Designing a minibinder against the UPF0260 protein CW354_12420

A tryptophan on a helix marks this site on UPF0260 protein CW354_12420, from Parvularculaceae. Nearby lie a short strand and loops that mix nonpolar and acidic side chains.

Target sequence: MTRDKPFWKTKKLSEMTDKEWESLCDGCGRCCIYVLHNEETDEVFETDIACQLFDIAKRRCTDYANRLERVKDCVQLTPDNVGALKWMPPSCAYRRLAEGKGLPKWHPLRTGDKKSVERAGIAVSPDLIPENELEITDDLLEERITRSR

Starting minibinder, 86 residues: GAAAYLAKEEDGYYVVASAQGRFNPVYSFLVQRFRSLEEARRKLREFVERYRALGVPVESSDIEEDPELASLSLRELRRLARRRAQ

Predicted complex (target, then binder):
């Protein structure tokens, strides 16, 4: 063998190391904003409301190591659960690989550049408001819908 | 949490549900009409099973299990489901 293929083409999700698994995140930030999911149609409507732990400017969690303890609704994606999460962004590498697709050509693992997610128009808008500045109600969520996902 | 209710209306059977999933912070909702009770019941079970498999507590009732829900409008059921899902 003269050249190894990348791990996301050769390994099952369950075979990836923790470092390989975490490297699949493209940093888009779209799983850290509030969304409404229609169970009949599978439409997902994004809002402009961000998780309290989400650093809007850097598009990353401010406390990733403890997020599951600090945000009770935050879940660790696993090879076993990601295929059942119909509201994940279609661009998300975890969802794409669970569906048997490859990484998008703009993915940072393919480009070597973390900013390629922004250039592709995939990154969440920085025009967000943290949830802790709002009193979250069902009516507020519907009012702050910004786009279909 | 999640809540899901099956209700009979003049134009069919409705499954009305809400879930706040264990993935930050997704609010799932369902208002779907079925012409047959069997199809509505299948959808109710599918919703309940999916969210329980994700580790989300689910409250549910069929039209025969809670007669007081039969007096609620679809709008009232939607509001109830959202409250119970929180």
């Amino acid at each position: 063998m003269t050249r190894d293929k990348p791990f996301w083409k050769t390994k099952k999700l369950s075979e990836m190391t923790d470092k390989e698994w975490e490297s699949l995140c493209d940093g888009c930030g779209r799983c850290c904003i509030y969304v409404l999911h229609n169970e009949e149609t599978d439409e997902v409507f994004e809002t402009d409301i961000a998780c309290q732990l989400f650093d809007i400017a850097k598009r990353r969690c401010t406390d990733y190591a403890n997020r599951l303890e600090r945000v009770k609704d935050c879940v660790q994606l696993t090879p076993d659960n990601v295929g059942a999460l119909k509201w994940m962004p279609p661009s998300c590498a975890y969802r794409r690989l669970a569906e048997g697709k490859g990484l998008p050509k703009w993915h940072p693992l393919r480009t070597g550049d973390k900013k390629s997610v922004e250039r592709a128009g995939i990154a969440v808008s920085p025009d967000l408001i943290p949830e802790n500045e709002l009193e979250i109600t069902d009516d507020l969520l519907e009012e702050r819908i910004t786009r279909s996902r | 949490g999640a809540a899901a209710y099956l209700a009979k209306e003049e134009d069919g059977y409705y499954v009305v549900a809400s879930a706040q999933g264990r993935f930050n912070p997704v609010y799932s909702f369902l208002v779907q009409r079925f012409r047959s009770l069997e199809e509505a019941r299948r959808k109710l079970r599918e919703f309940v099973e999916r969210y329980r498999a994700l580790g989300v507590p689910v409250e549910s009732s069929d039209i025969e299990e809670d007669p007081e829900l039969a007096s609620l409008s679809l709008r009232e059921l939607r509001r109830l489901a959202r409250r119970r899902a929180q």

In the starting design, the binder's third strand pairs with the target backbone from V35 to E39, and the preceding loop reaches target D73, V75 and W87. All structures and effects on binding described here come from computational prediction, not from laboratory measurement. Each candidate adds mutations to the best design so far, called the reference, and is compared with it. Mutations are always in the binder.

The first candidate is G21E+N24R, both in the loop. G21 only grazes target D73, while N24 makes a backbone hydrogen bond to D73 and rests against target C74. Predicted binding is essentially unchanged, so the starting design remains the reference. E21 finds no lasting partner, and R24 keeps the backbone bond but leaves C74. Neither charge appears to add anything useful.

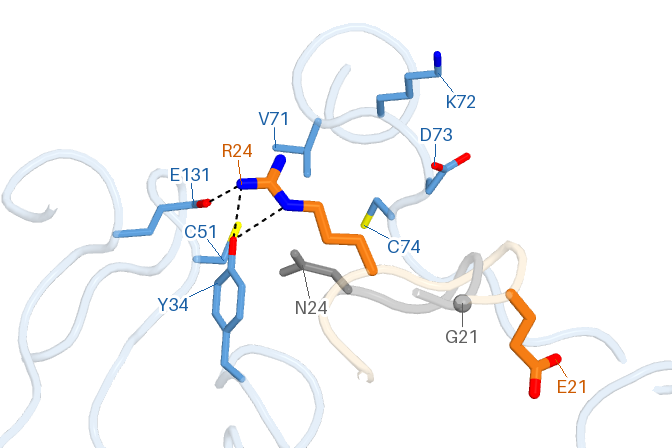
G21E and N24R near target K72, D73 and C74, with old side chains in gray, new ones in orange and target residues in blue. In every panel, a dashed line is a polar contact in that particular model; the discussion ignores those that don't recur across predictions.

K8R+N24M changes the same asparagine, beside target D73 and C74, along with a first-strand lysine that has no steady target contact. The pair is predicted to improve binding and becomes the reference. R8 stays off the target, and M24 holds only the backbone bond to D73, so the contacts do not explain the gain.

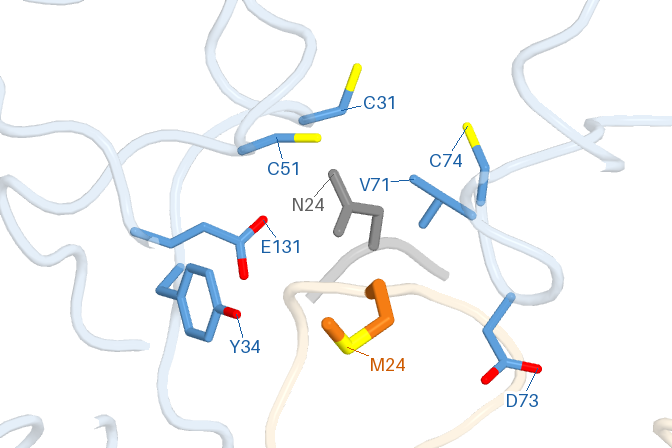
N24M with target C31, Y34, D73 and C74.

Next comes Y27F+Y51R. Y27, on the third strand, pairs with the backbone of target V35 and H37 and touches L141; Y51, on the first helix, hydrogen bonds to target E39 and lies against it. These mutations are predicted to impair binding and are dropped. F27 keeps the pairing and contacts target Y34, L36 and L141, while R51 forms a salt bridge with E39. The contacts look reasonable, so the cause is unclear, though an exposed salt bridge may not repay the loss of a packed ring.

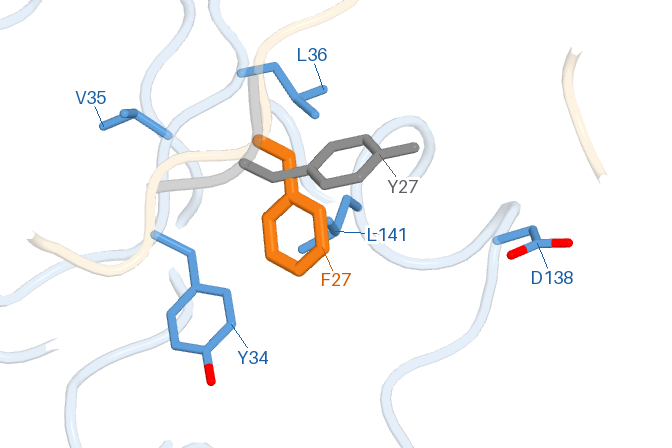
Y27F among target Y34, L36, D138 and L141.

In Q32N+R50N, asparagines replace a third-strand glutamine that leans on target E40 and a first-helix arginine that forms a salt bridge with target E39. The candidate is predicted to impair binding severely, and the reference stands. The binder can no longer be placed reliably on the target, which leaves no new contacts to interpret and no way to divide the blame.

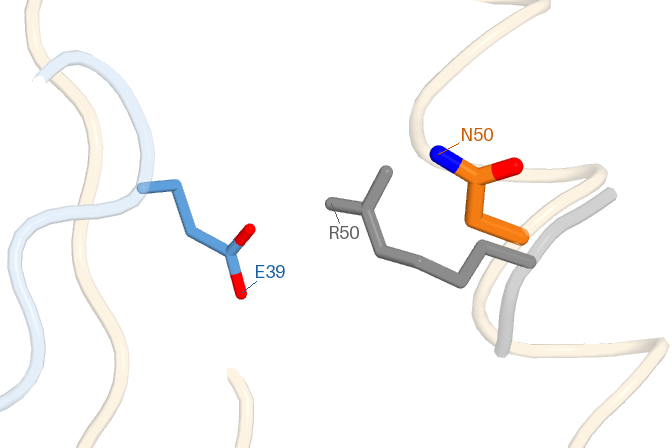
R50N and target E39.

G21P+P25G moves the loop's proline. G21 brushes target D73, whereas P25 sits against target I33 and Y34 and bonds to the backbone of V35. The exchange is predicted to improve binding, and both mutations join K8R+N24M in the reference. P21 now meets target W87, G25 keeps the V35 bond, and binder M24 nestles among target C31, V75 and M88. Stiffening one end of the loop while freeing the other may let it settle more closely, although neither mutation is tested alone.

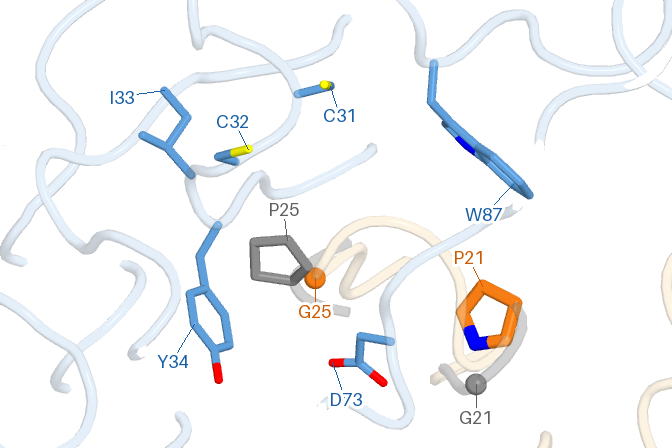
G21P and P25G with target I33, Y34, D73 and W87.

M24G+F29T alters that methionine, with its contacts to target C31, V75 and M88, and a third-strand phenylalanine lying along target L36, H37 and N38. This combination is predicted to impair binding and is not kept. G24 switches its backbone bond from target D73 to Y34, and T29 preserves the pairing with H37 and E39, but the side-chain packing disappears at both positions. Less buried nonpolar surface is the likely cost.

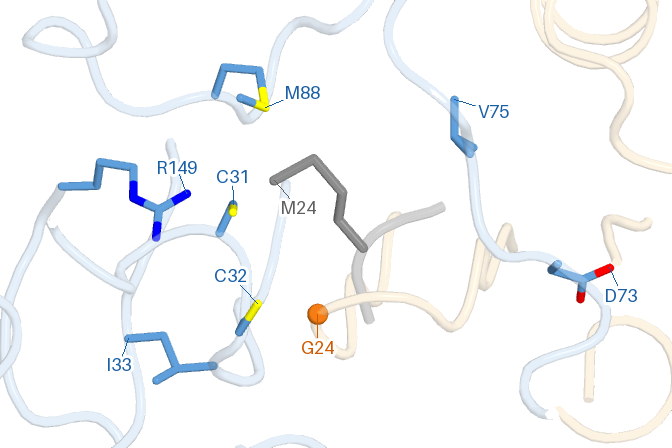
M24G beside target C31, D73, V75 and M88.

S28Q+L30F enlarges residues in the third strand. S28 hydrogen bonds to target H37 and fits against H37 and E39, while L30 touches target E39 and E40. Together the mutations are predicted to impair binding greatly, so neither is retained. No dependable bound arrangement emerges. Crowding along the paired strands is possible, but there are no contacts to confirm it.

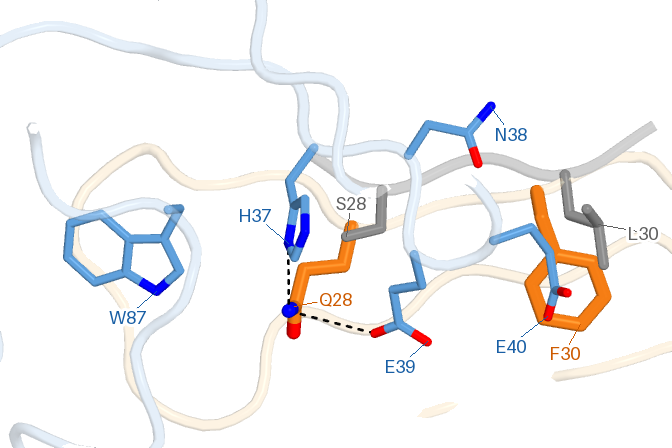
S28Q and L30F near target H37, E39, E40 and W87.

With Q20Y+Q32G, the residues replaced are Q20 on the second strand, which has no stable partner in the reference, and Q32, next to target E40. The pair is predicted to impair binding sharply and is set aside. Y20 only skims target D73 and D138, G32 hardly reaches E40, and binder M24 loses target M88. The tyrosine gains little, and glycine, a poor strand former, may loosen the third strand.

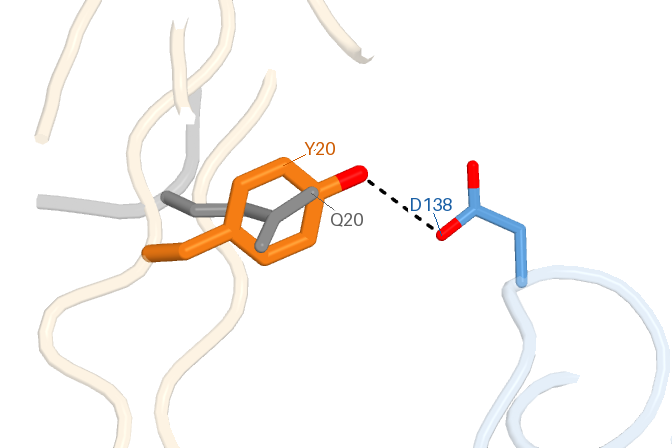
Q20Y and target D138.

R50E+R75E reverses charges on the helices. R50 forms a salt bridge with target E39 but also sits near the positive target K86; R75, on the third helix, has no steady target contact. This candidate is predicted to improve binding and takes over as the reference. E50 bridges to K86 while accepting E39 as a like-charged neighbor, and E75 stays clear of the target. Pairing with K86 may be the better trade, though an effect of R75E on overall charge or the fold cannot be excluded.

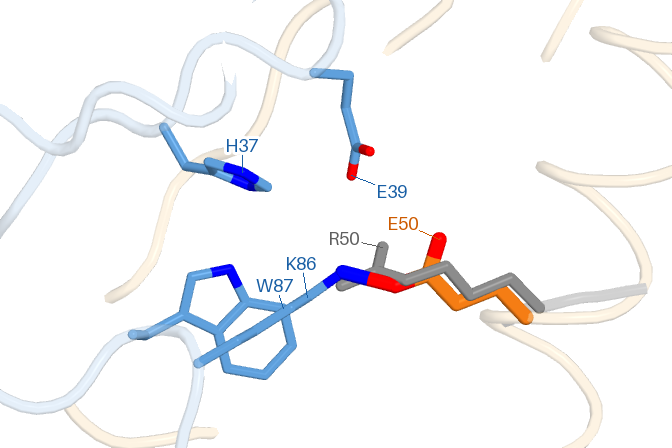
R50E with target H37, E39, K86 and W87.

F23V+Q32K changes the loop phenylalanine, which lies among target V75, L77, A84 and W87, and the glutamine beside target E40. It is predicted to impair binding by a wide margin, leaving the reference in place. V23 keeps V75 and W87 and gains a backbone bond to target D73, but falls short of L77 and A84. Binder M24 also loses target C31, V75 and M88. A new salt bridge from K32 to E40 apparently cannot offset the looser packing.

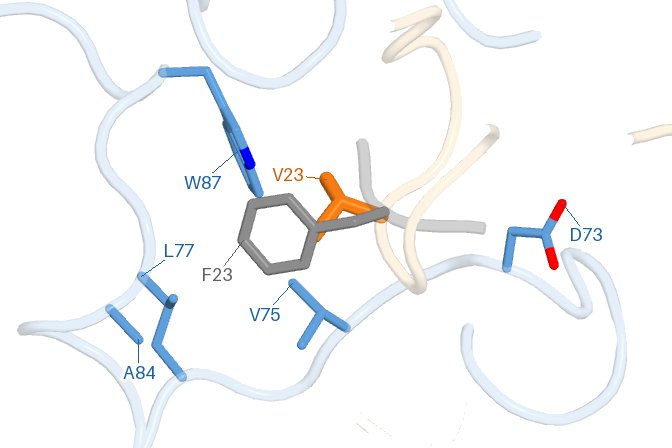
F23V among target V75, L77, A84 and W87.

F23R+S28R puts arginine in place of the same phenylalanine, on its nonpolar patch, and of the serine against target H37 and E39. These mutations are predicted to impair binding strongly and are discarded. R23 loses target L77 and A84. R28 keeps the H37 hydrogen bond, bridges to E39 and reaches target W87, but binder E50 parts from target K86. Placing a charge on the nonpolar patch and disturbing the neighboring salt bridge could both contribute.

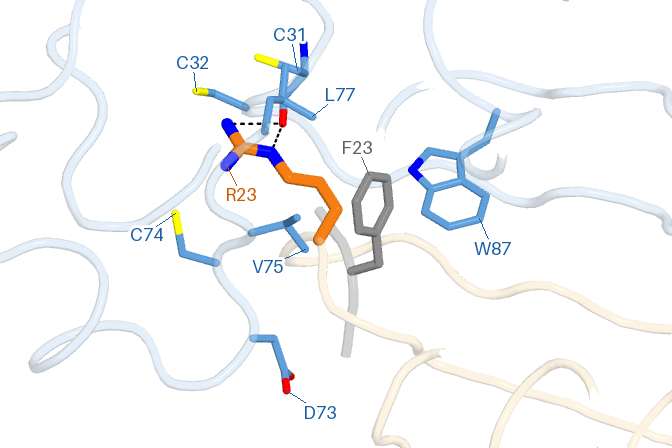
F23R near target D73, V75, L77 and W87.

In Q32F+L54F, phenylalanines replace Q32, which touches target E40, and L54, a first-helix residue against target W87. The change is predicted to impair binding heavily and is not adopted. The modelled complex is too uncertain to yield contacts. A ring may suit acidic E40 poorly or be too bulky beside W87, but both ideas are conjecture.

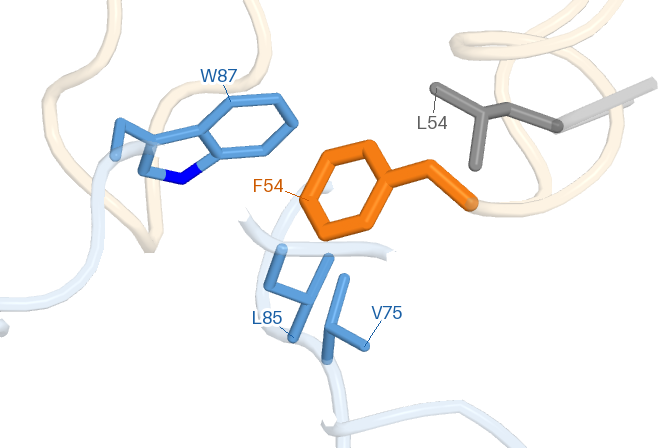
L54F with target V75, L85 and W87.

F23D+F29S exchanges aromatic residues for small polar ones. F23 covers target V75, L77, A84 and W87, and F29 rests on target H37 and N38. The candidate is predicted to impair binding greatly, and the reference holds. Of that patch D23 retains only V75, although it adds a backbone bond to target D73, and S29 keeps only its strand pairing. Binder M24 slips from target C31 and V75. Backbone bonds seem insufficient without packing around them.

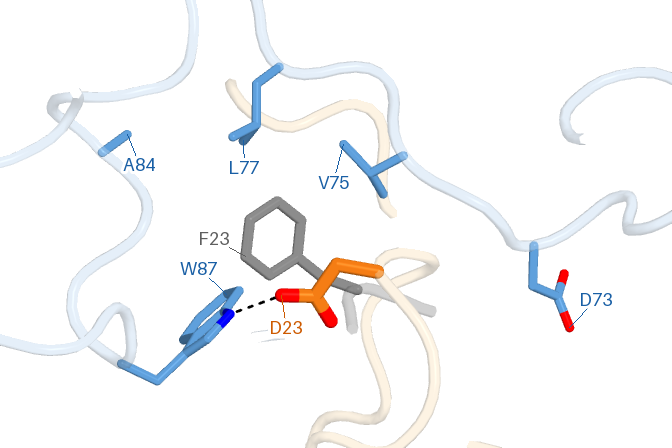
F23D beside target D73, V75, L77, A84 and W87.

M24P+V26R involves M24, which bonds to the backbone of target D73 and contacts C31, V75 and M88, and third-strand V26, which sits against target V35 and W87. The pair is predicted to impair binding severely and goes no further. Proline has no amide hydrogen to donate, and P24 loses the D73 bond, touching only C31. R26 keeps valine's partners and adds polar links to target H37 and E39, but binder P21 and Y51 both lose W87. The long arginine may displace its neighbors from the tryptophan.

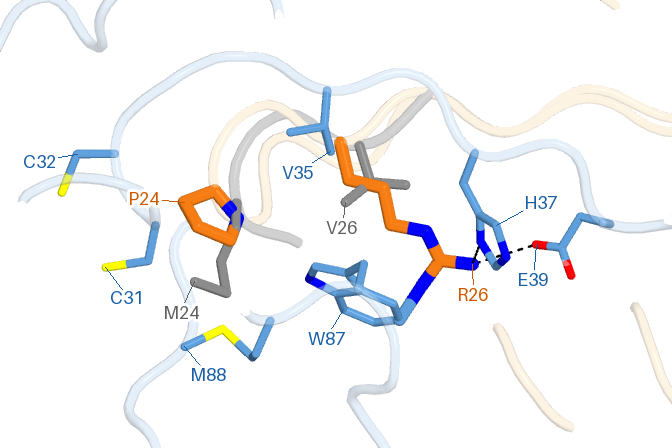
M24P and V26R with target C31, V35, H37, E39, W87 and M88.

P21F+G25Y introduces aromatic rings in the loop, where P21 touches target W87 and G25 bonds to the backbone of target V35. This is predicted to impair binding markedly, a large setback that leaves the reference as it is. Yet F21 still meets W87, and Y25 contacts target I33, Y34, C51, V71 and D73 and hydrogen bonds to E131. Elsewhere, binder Y27, Y51 and R82 lose target W87 or an acidic partner: D138, W87 and D139, respectively. The bulkier loop may gain local contacts by shifting the rest of the binder.

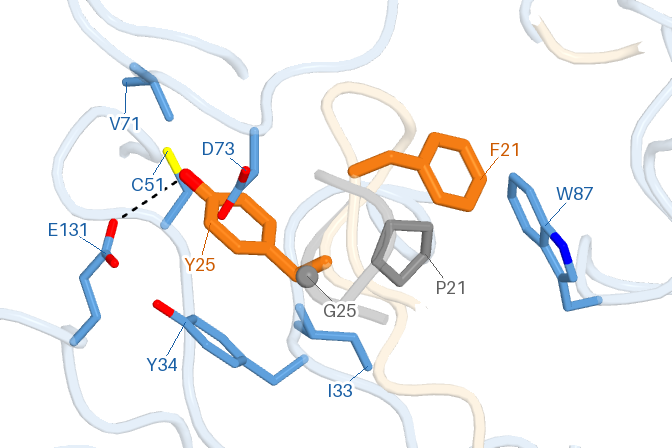
P21F and G25Y among target I33, Y34, D73, W87 and E131.

S18R+V26S changes a second-strand serine that just reaches target D138, and the valine against target V35 and W87. The mutations are predicted to impair binding strongly and are left out. R18 gains a salt bridge to D138, and S26 hydrogen bonds to the V35 backbone but loses W87. Binder G25 gives up its own bond to V35, and binder M24 leaves target V75 and M88. A small polar residue at position 26 probably supports the loop less well.

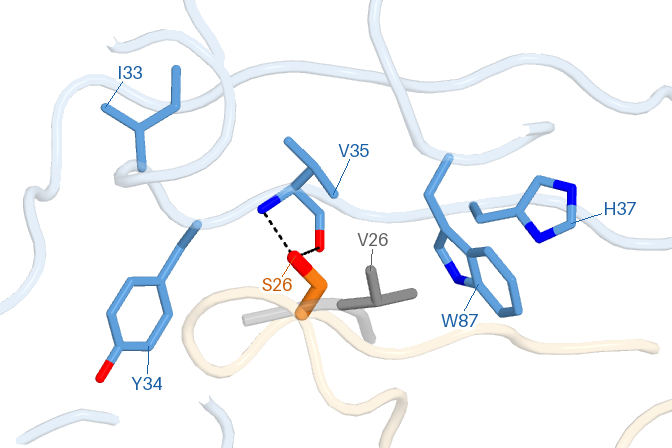
V26S near target Y34, V35, H37 and W87.

The best design overall carries K8R+G21P+N24M+P25G+R50E+R75E, which together are predicted to improve binding greatly over the start, with a confidently modelled interface.

Final sequence: GAAAYLAREEDGYYVVASAQPRFMGVYSFLVQRFRSLEEARRKLREFVEEYRALGVPVESSDIEEDPELASLSLEELRRLARRRAQ

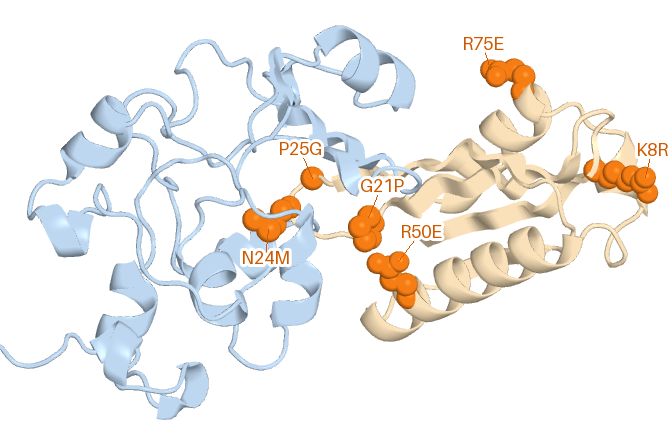
The whole final complex, with the target in pale blue, the binder in pale orange and side chains that differ from the start as orange spheres.

The predictions favor a binder that pairs its backbone with target V35, H37 and E39 through positions 25, 27 and 29, and surrounds target W87 with well-fitted, largely nonpolar side chains. In the binder loop, that means proline at 21, phenylalanine at 23 to reach target L77 and A84, methionine at 24 to meet target C31, V75 and M88, and glycine at 25. Along the binder strand, the favored pattern is compact, nonpolar V26, aromatic Y27 and F29, small S28, and L30 and Q32 beside target E40. Every candidate replacing Q32 fares far worse in the predictions, though always with another mutation present.

Around this core, the favored design sets binder Y51 and L54 against target W87, E50 opposite target K86, and R78 and R82 toward the acidic target helix bearing D138, D139 and E142. Because mutations come in pairs, these preferences for single positions remain inferences. The predictions argue against shrinking or charging the nonpolar anchors, adding bulk to the loop, and giving up existing packing for an extra salt bridge or hydrogen bond.